Swaps in a minibinder for a Salinivibrio protein

The target is a THIF-type NAD/FAD binding fold domain-containing protein from Salinivibrio.

Target sequence: MDCRPVALFGGACTLGATIAYQLAAKGYTPVIIDHNQTTALDIVAHDPRVRFKEAPALTQDTLQVTLDQCTAQLSPFIGAVIVSELGHAYIQSLGIDGLDAFCQVEARCVVIATNRHLGSVSLNDKPATNRLQRINSISFWSDHNINTDVETLPSRKKSEVLSPLVCFLLSDESNSINDQEFKIKL

Starting binder: SLEKLMQFPPDLLVAGLKAVKIVVESIIKLLEEEGDPDEKYEITVSISKKGKTVTFTVINEEIKN

The two are predicted to dock like this:
């Protein structure tokens, strides 16, 4: 059985679900890492190829246990997507080098930022990652969200526009693309 | 011209064109399935690498007759 797990941090949302369904259709094993059990279980019920791993706390120790369980059950991650404000909070707590420890060689990460979100995971001058070698970001916004404090995740239609780009950035078709920010206004 | 093409990093240009293609195909699929002819789409895809930026803009124009 060819298991290609992709972690979707903060993926229990419409965008995370849409990405998960498209990844599953392409033969990946999407793993939603979130604390919203109700939404995550609805996604899994819709497409049982999607996996859910509950991460109830934002501490580094809890996240390490969660990821250790995921990779022991499946395999190290071939990719990761940082989906929502919660996903960013998970990675801020874990650290990108902490995520790297659970990845396969040449793993890929896509960071998704909204118009209210600072969002980008930047490589510093001395990156600690040895396995997670490609990190790209997608920044999206809408005119409706200007000057609001509330994170506005995209609708189902907008999620269906964004998700194929996420899948492209996780795929071998984008092997030459690293450290790029894709700015999309929807 | 060939000189104009040599001014662009080929990998970045190809990446930008592929990103635009993917987004446009997704919009076409949505319009074919649930099209709202009054919905406006403005897509700007910008890719940058070490100070070089490539920007593609696609706008869905309303037809007014």
């Amino acid at each position: 059985m060819d298991c290609r797990p992709v972690a979707l941090f903060g993926g229990a949302c419409t965008l995370g679900a849409t990405i998960a369904y498209q990844l599953a259709a392409k033969g990946y094993t999407p793993v939603i890492i979130d604390h919203n059990q109700t939404t995550a279980l609805d996604i899994v019920a819709h497409d049982p190829r999607v996996r859910f791993k509950e991460a109830p706390a934002l501490t580094q120790d809890t996240l390490q246990v969660t990821l250790d369980q995921c990779t022991a059950q499946l395999s190290p991650f071939i990719g990761a997507v940082i989906v929502s404000e919660l996903g960013h909070a998970y990675i801020q707590s874990l650290g990108i080098d902490g995520l790297d420890a659970f990845c396969q060689v040449e793993a890929r990460c896509v960071v998704i930022a909204t118009n209210r979100h600072l969002g980008s995971v930047s490589l510093n001058d001395k990156p600690a990652t040895n396995r997670l070698q490609r990190i790209n970001s997608i920044s999206f916004w809408s005119d409706h969200n200007i000057n609001t404090d509330v994170e506005t995740l995209p609708s189902r239609k907008k999620s269906e526009v964004l998700s194929p780009l996420v899948c492209f950035l996780l795929s071998d078709e984008s092997n030459s693309i690293n450290d790029q920010e894709f700015k999309i206004k929807l | 011209s060939l000189e104009k093409l040599m001014q662009f990093p080929p990998d970045l240009l190809v990446a930008g064109l592929k990103a635009v293609k993917i987004v446009v195909e997704s919009i076409i699929k949505l319009l074919e399935e649930e099209g709202d002819p009054d919905e406006k789409y403005e897509i700007t895809v910008s890719i940058s690498k070490k100070g070089k930026t490539v920007t593609f803009t696609v706008i869905n124009e309303e037809i007014k007759n």

All structures and binding effects here are computed estimates, untested by experiment.

The binder's helical A19 and strand residue I47 both rest on target F182. Is the predicted effect of A19G with I47L on affinity positive, negative, or null? Positive. G19 grazes target L165, F168 and F182, L47 lies against Q180, and the binder shifts, bringing its V23 onto target L165. Glycine may let the helix sit closer, though neither swap is tested alone. This mutant becomes the parent, the design that later swaps are made in and judged against.

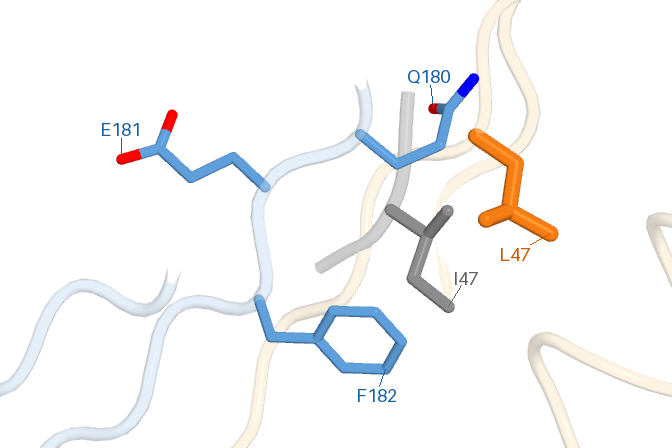
I47L near target Q180, E181 and F182, with the old side chain gray, the new one orange and target residues blue. Here and below, any dashes link polar atoms that lie close in one sampled model; the discussion ignores those that don't recur across predictions.

Binder D11 touches target S176 and shares a backbone hydrogen bond with it, while G19 grazes L165, F168 and F182. How does D11S with G19V rate for predicted affinity? Negative, most likely. S11 loses the bond. V19 presses on all three hydrophobic residues, but binder L12 and V23 lose contacts, so valine may be propping the helix away.

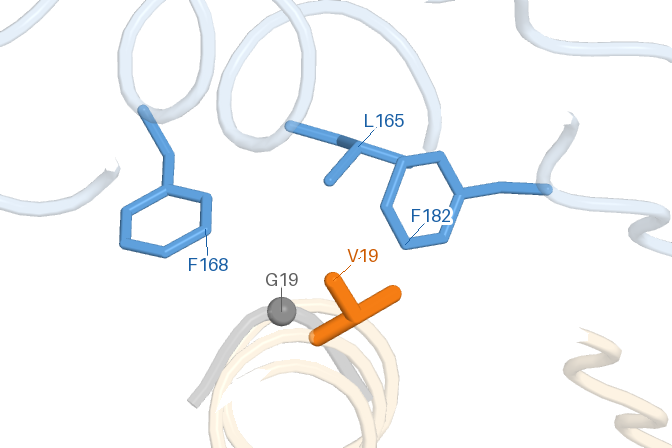
G19V beside target L165, F168 and F182.

Binder E33 sits near the like-charged target E160, and strand residue I43 brushes K183 and I184. Does E33D with I43A improve predicted binding, or is it a liability? It's a liability. D33 has no lasting contact, and A43 only skims K183. Any relief of repulsion is perhaps outweighed by losing isoleucine, which suits a strand better than alanine.

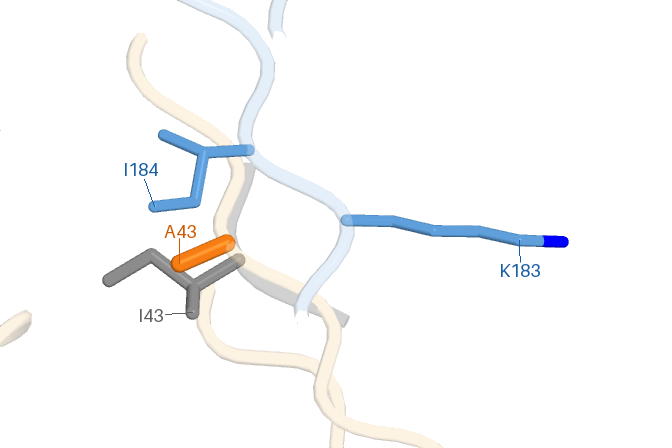
I43A near target K183 and I184.

Binder D11 bonds to target S176, and K40 lightly meets K185 and L186. Which way does D11Q with K40P move predicted affinity, if at all? Sharply down. Q11 keeps the backbone hydrogen bond but no longer nestles against S176, and P40 loses touch with the target. Proline, lacking an amide hydrogen, may disturb the binder's first strand.

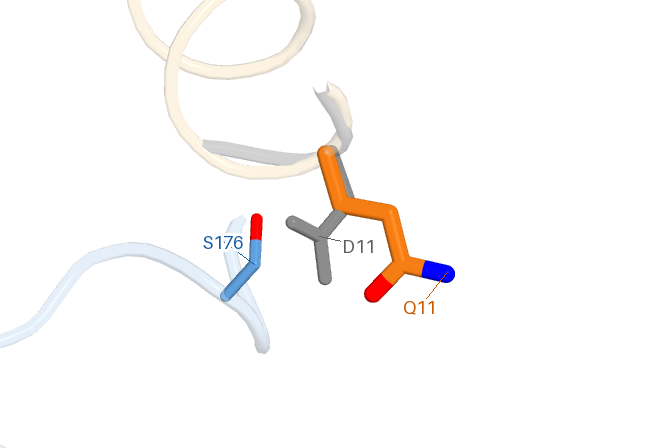
D11Q beside target S176.

Next to D11 and its bond to target S176, binder L12 leans on I177. Would D11R with L12E rate as positive, negative, or null in the predictions? Null, most likely, so the parent stays. R11 keeps the bond, and E12 skims target S176, I177, N178 and Q180. The first strand slides along target K183 and K185, and its new backbone bonds may offset those lost.

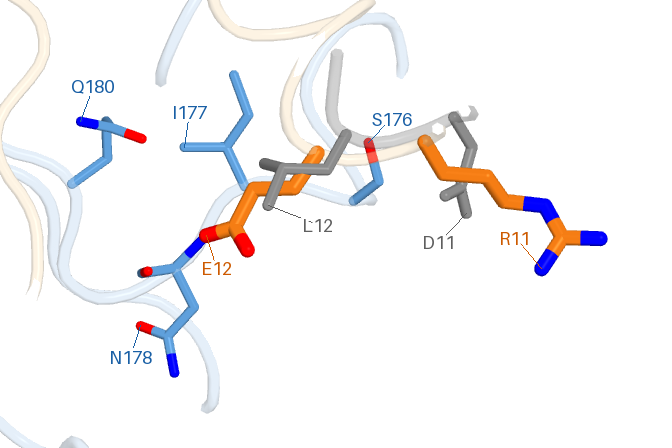
L12E and D11R near target S176, I177, N178 and Q180.

In that strand, binder T44 pairs backbones with target K183, and V45 covers F182. Is T44I with V45G expected to help binding or hurt it? It hurts badly. I44 keeps the pairing and touches target W141 and K183, but G45 hardly reaches F182. Glycine probably both uncovers the aromatic ring and loosens the strand.

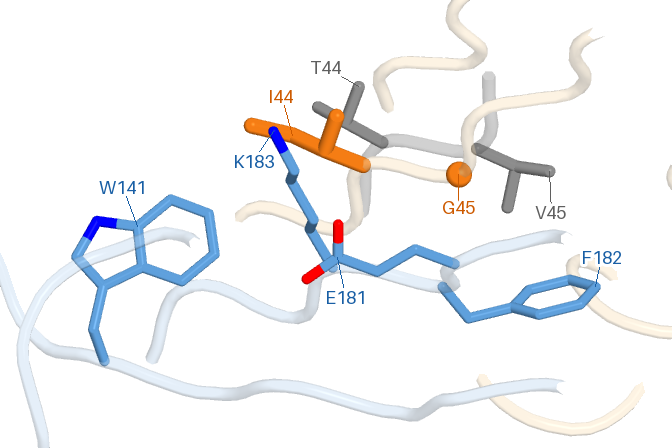
T44I and V45G near target W141, E181, F182 and K183.

Binder E34 lies against target K157, and T44 pairs with K183. Is the modelled effect of E34D with T44I on affinity positive, negative, or null? Strongly positive. The shorter D34 forms a salt bridge with K157, while I44 leaves the interface. The binder repositions so that its second strand takes over pairing with the target's strand. The bridge and the new pairing may both contribute, and the previous mutant shows that T44I does not guarantee a gain. This is the new parent.

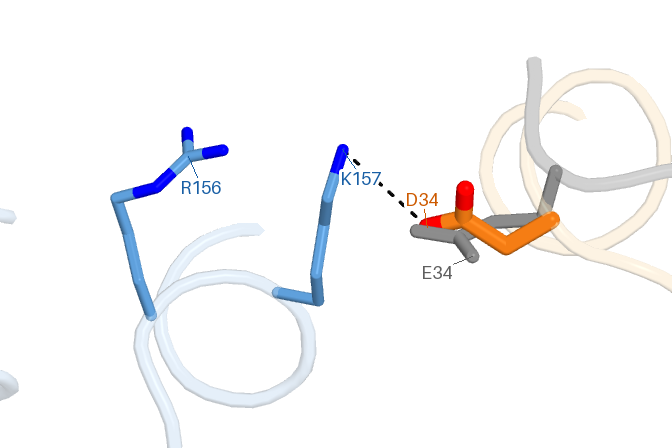
E34D near target R156 and K157.

Neither the binder's helical E25 nor its strand residue S46 has a lasting target contact. How does E25D with S46P rate for predicted affinity? Negative, most likely. D25 stays clear, and P46 only brushes target Q180, E181 and K183. The contacts explain little, but aspartate is a poorer helix former and proline disrupts strands, so the fold may suffer.

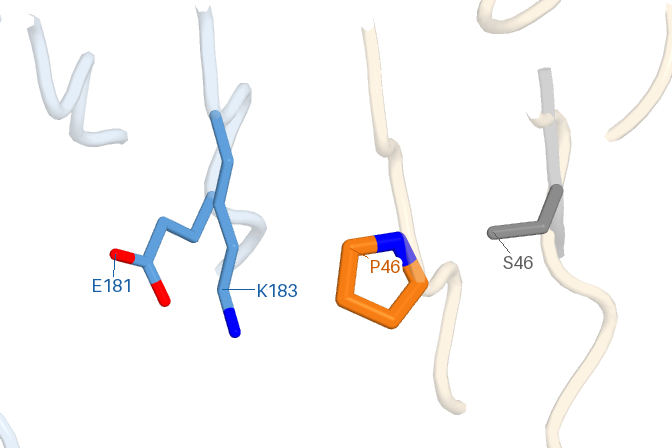
S46P near target E181 and K183, with the old binder laid onto the new pose.

Binder F8 sits in a loop without steady target contact, while N60 pairs backbones with target K185. Does F8M with N60D improve computed binding, or is it a liability? It's a serious liability. Neither new residue holds the target, and the binder moves, taking S26 and L30 off target V161. An added charge may unsettle the strand pairing, or F8 may matter to the fold.

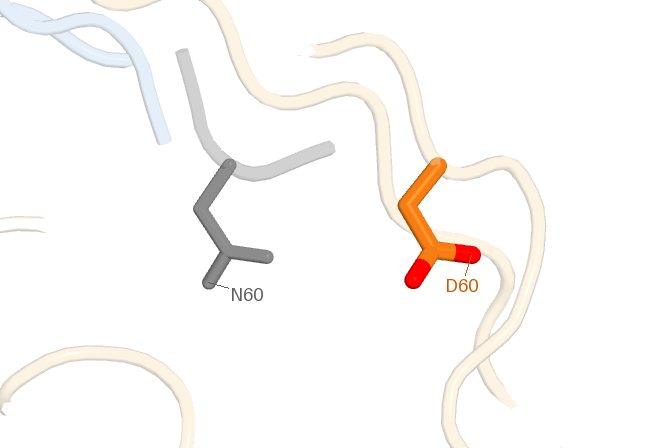
N60D, with the old binder laid onto the new pose and no target residue close enough to draw.

Binder A15 rests on target I177, and V54 makes backbone hydrogen bonds with Q180 and E181. What do A15E and V54T do to predicted affinity? Essentially nothing, and the parent is kept. T54 preserves both bonds, while E15 keeps the I177 contact and adds hydrogen bonds to target N175 and S176. These may only repay the cost of drawing a charge out of water.

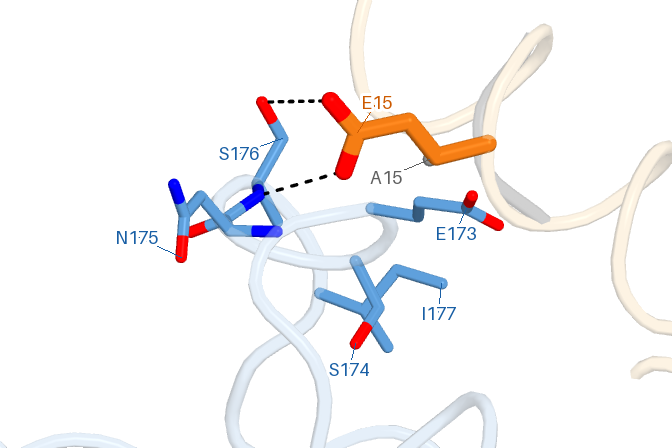
A15E beside target E173, S174, N175, S176 and I177.

Binder I22 sits on target P164 and F168, and loop residue K52 grazes Q180. Would I22V with K52I rate as positive, negative, or null in the predictions? Very negative, most likely. V22 keeps both partners, I52 skims target E181, and the second strand slips out of its former register. A smaller helix anchor or a greasier loop could be responsible.

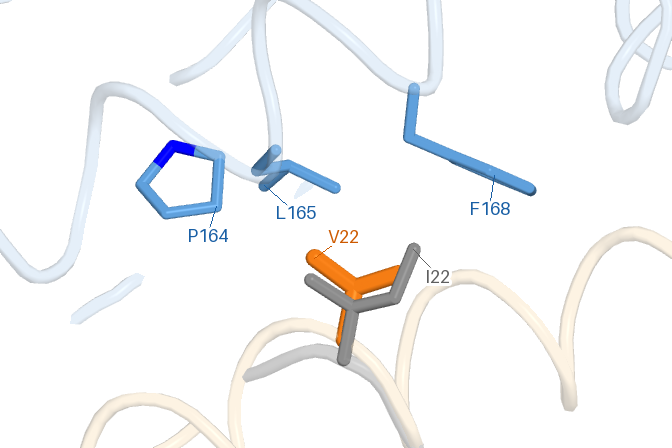
I22V beside target P164, L165 and F168.

Binder E33 now forms a salt bridge with target K157, while T55 hydrogen-bonds to E181 and touches K183. Is E33G with T55Q expected to improve binding, or is it a liability? It's a major liability. Both positions lose their contacts, and the binder shifts. Glycine cannot supply the charge, and glutamine probably lacks the compact, strand-friendly fit of threonine.

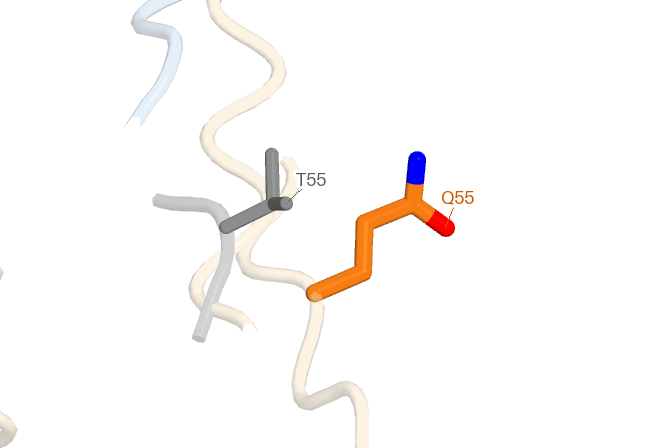
T55Q, with the old binder laid onto the new pose and no target residue close enough to draw.

Binder T53 brushes target D179, Q180 and E181, while F56 pairs backbones with E181 and K183 and meets F182. Is the predicted effect of T53I with F56L positive, negative, or null? Strongly negative. Both new residues lose contact, as does binder T55, and L47 takes over at target F182. The aromatic ring may help hold the second strand in place.

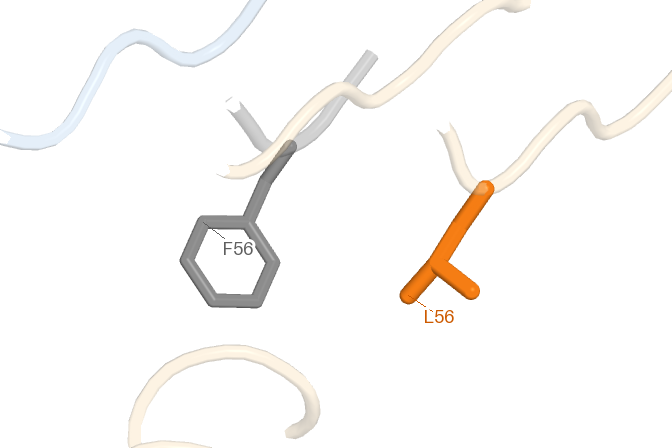
F56L, with the old binder laid onto the new pose and no target residue close enough to draw.

Binder D34 bridges to target K157, while V58 pairs backbones with K183 and K185 and covers I184. How does D34N with V58A rate for modelled affinity? Very negative, most likely. Both positions disengage, and the first strand returns to the target. Asparagine removes the charge and alanine shrinks a hydrophobic contact, so either could undo the parent's arrangement.

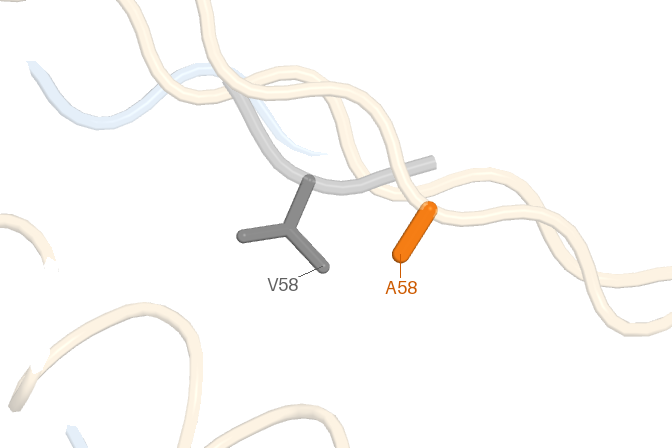
V58A, with the old binder laid onto the new pose and no target residue close enough to draw.

Binder I22 lies on target P164 and F168, and F56 pairs with the target's strand at F182's flanks. Does I22V with F56V help predicted binding or harm it? It does great harm. V22 keeps its partners, but V56 loses contact and binder V45 takes over at target F182. This echoes the F56L mutant, suggesting a need for the ring, though I22V also appeared in another poor mutant.

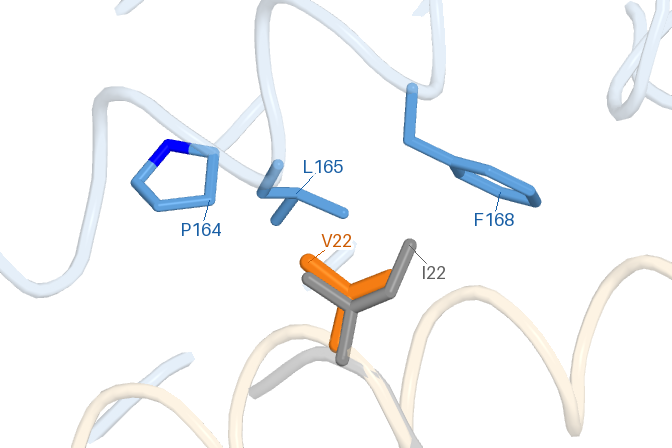
I22V near target P164, L165 and F168.

Binder L30 touches target K157 and V161, and T57 lies against K183. Which way does L30F with T57N move computed affinity, if at all? Far down. F30 keeps the same partners, while N57 loses K183. Asparagine suits strands less well than threonine, and phenylalanine may be too bulky here, but the contacts cannot separate the two.

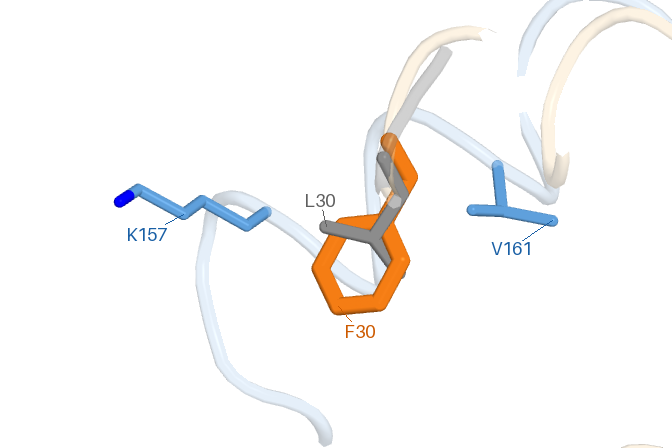
L30F beside target K157 and V161.

Binder L12 rests on target I177 and Q180, and G19 grazes L165, F168 and F182. Would L12M with G19T rate as positive, negative, or null in the predictions? Very negative, most likely. M12 only skims Q180. T19 presses on L165 and F182, and the binder shifts, costing V23, I27 and L30 contacts. As with valine, a branched side chain at 19 seems to wedge the helix away.

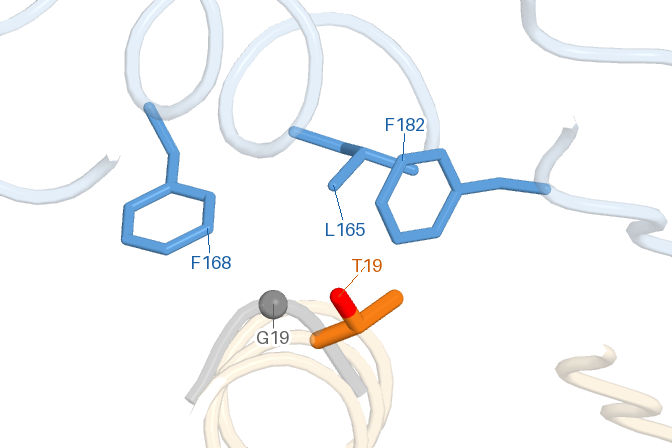
G19T beside target L165, F168 and F182.

The best design overall carries A19G, E34D, T44I and I47L, and is predicted to bind far better than the start, with a confidently modelled interface.

Final binder: SLEKLMQFPPDLLVAGLKGVKIVVESIIKLLEEDGDPDEKYEIIVSLSKKGKTVTFTVINEEIKN

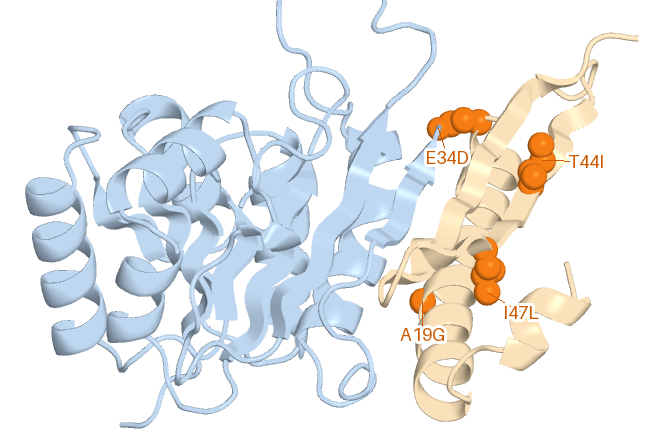
The whole final complex, with the target pale blue, the binder pale orange and side chains that differ from the start as orange spheres.

What does this target want from a binder? The predictions favor a helix laid across its hydrophobic face, with binder L12 and A15 on target I177, K18 and I22 on F168, V23 on L165 and I184, I27 on L186, and S26 and L30 on V161. Glycine appears to suit the tight space at binder position 19, and acidic side chains at 33 and 34 complement target K157.

They also favor a strand, binder V54 to N60, paired with target Q180 to K185. It seems to need an aromatic residue at 56 against target F182, valine at 58 against I184, and threonines at 55 and 57. Binder positions 15 and 54 tolerate glutamate and threonine together. The predictions argue against branched residues at 19, proline or glycine in the strands, and shrinking the hydrophobic anchors. Because the swaps came in pairs, each preference for a single position remains an inference.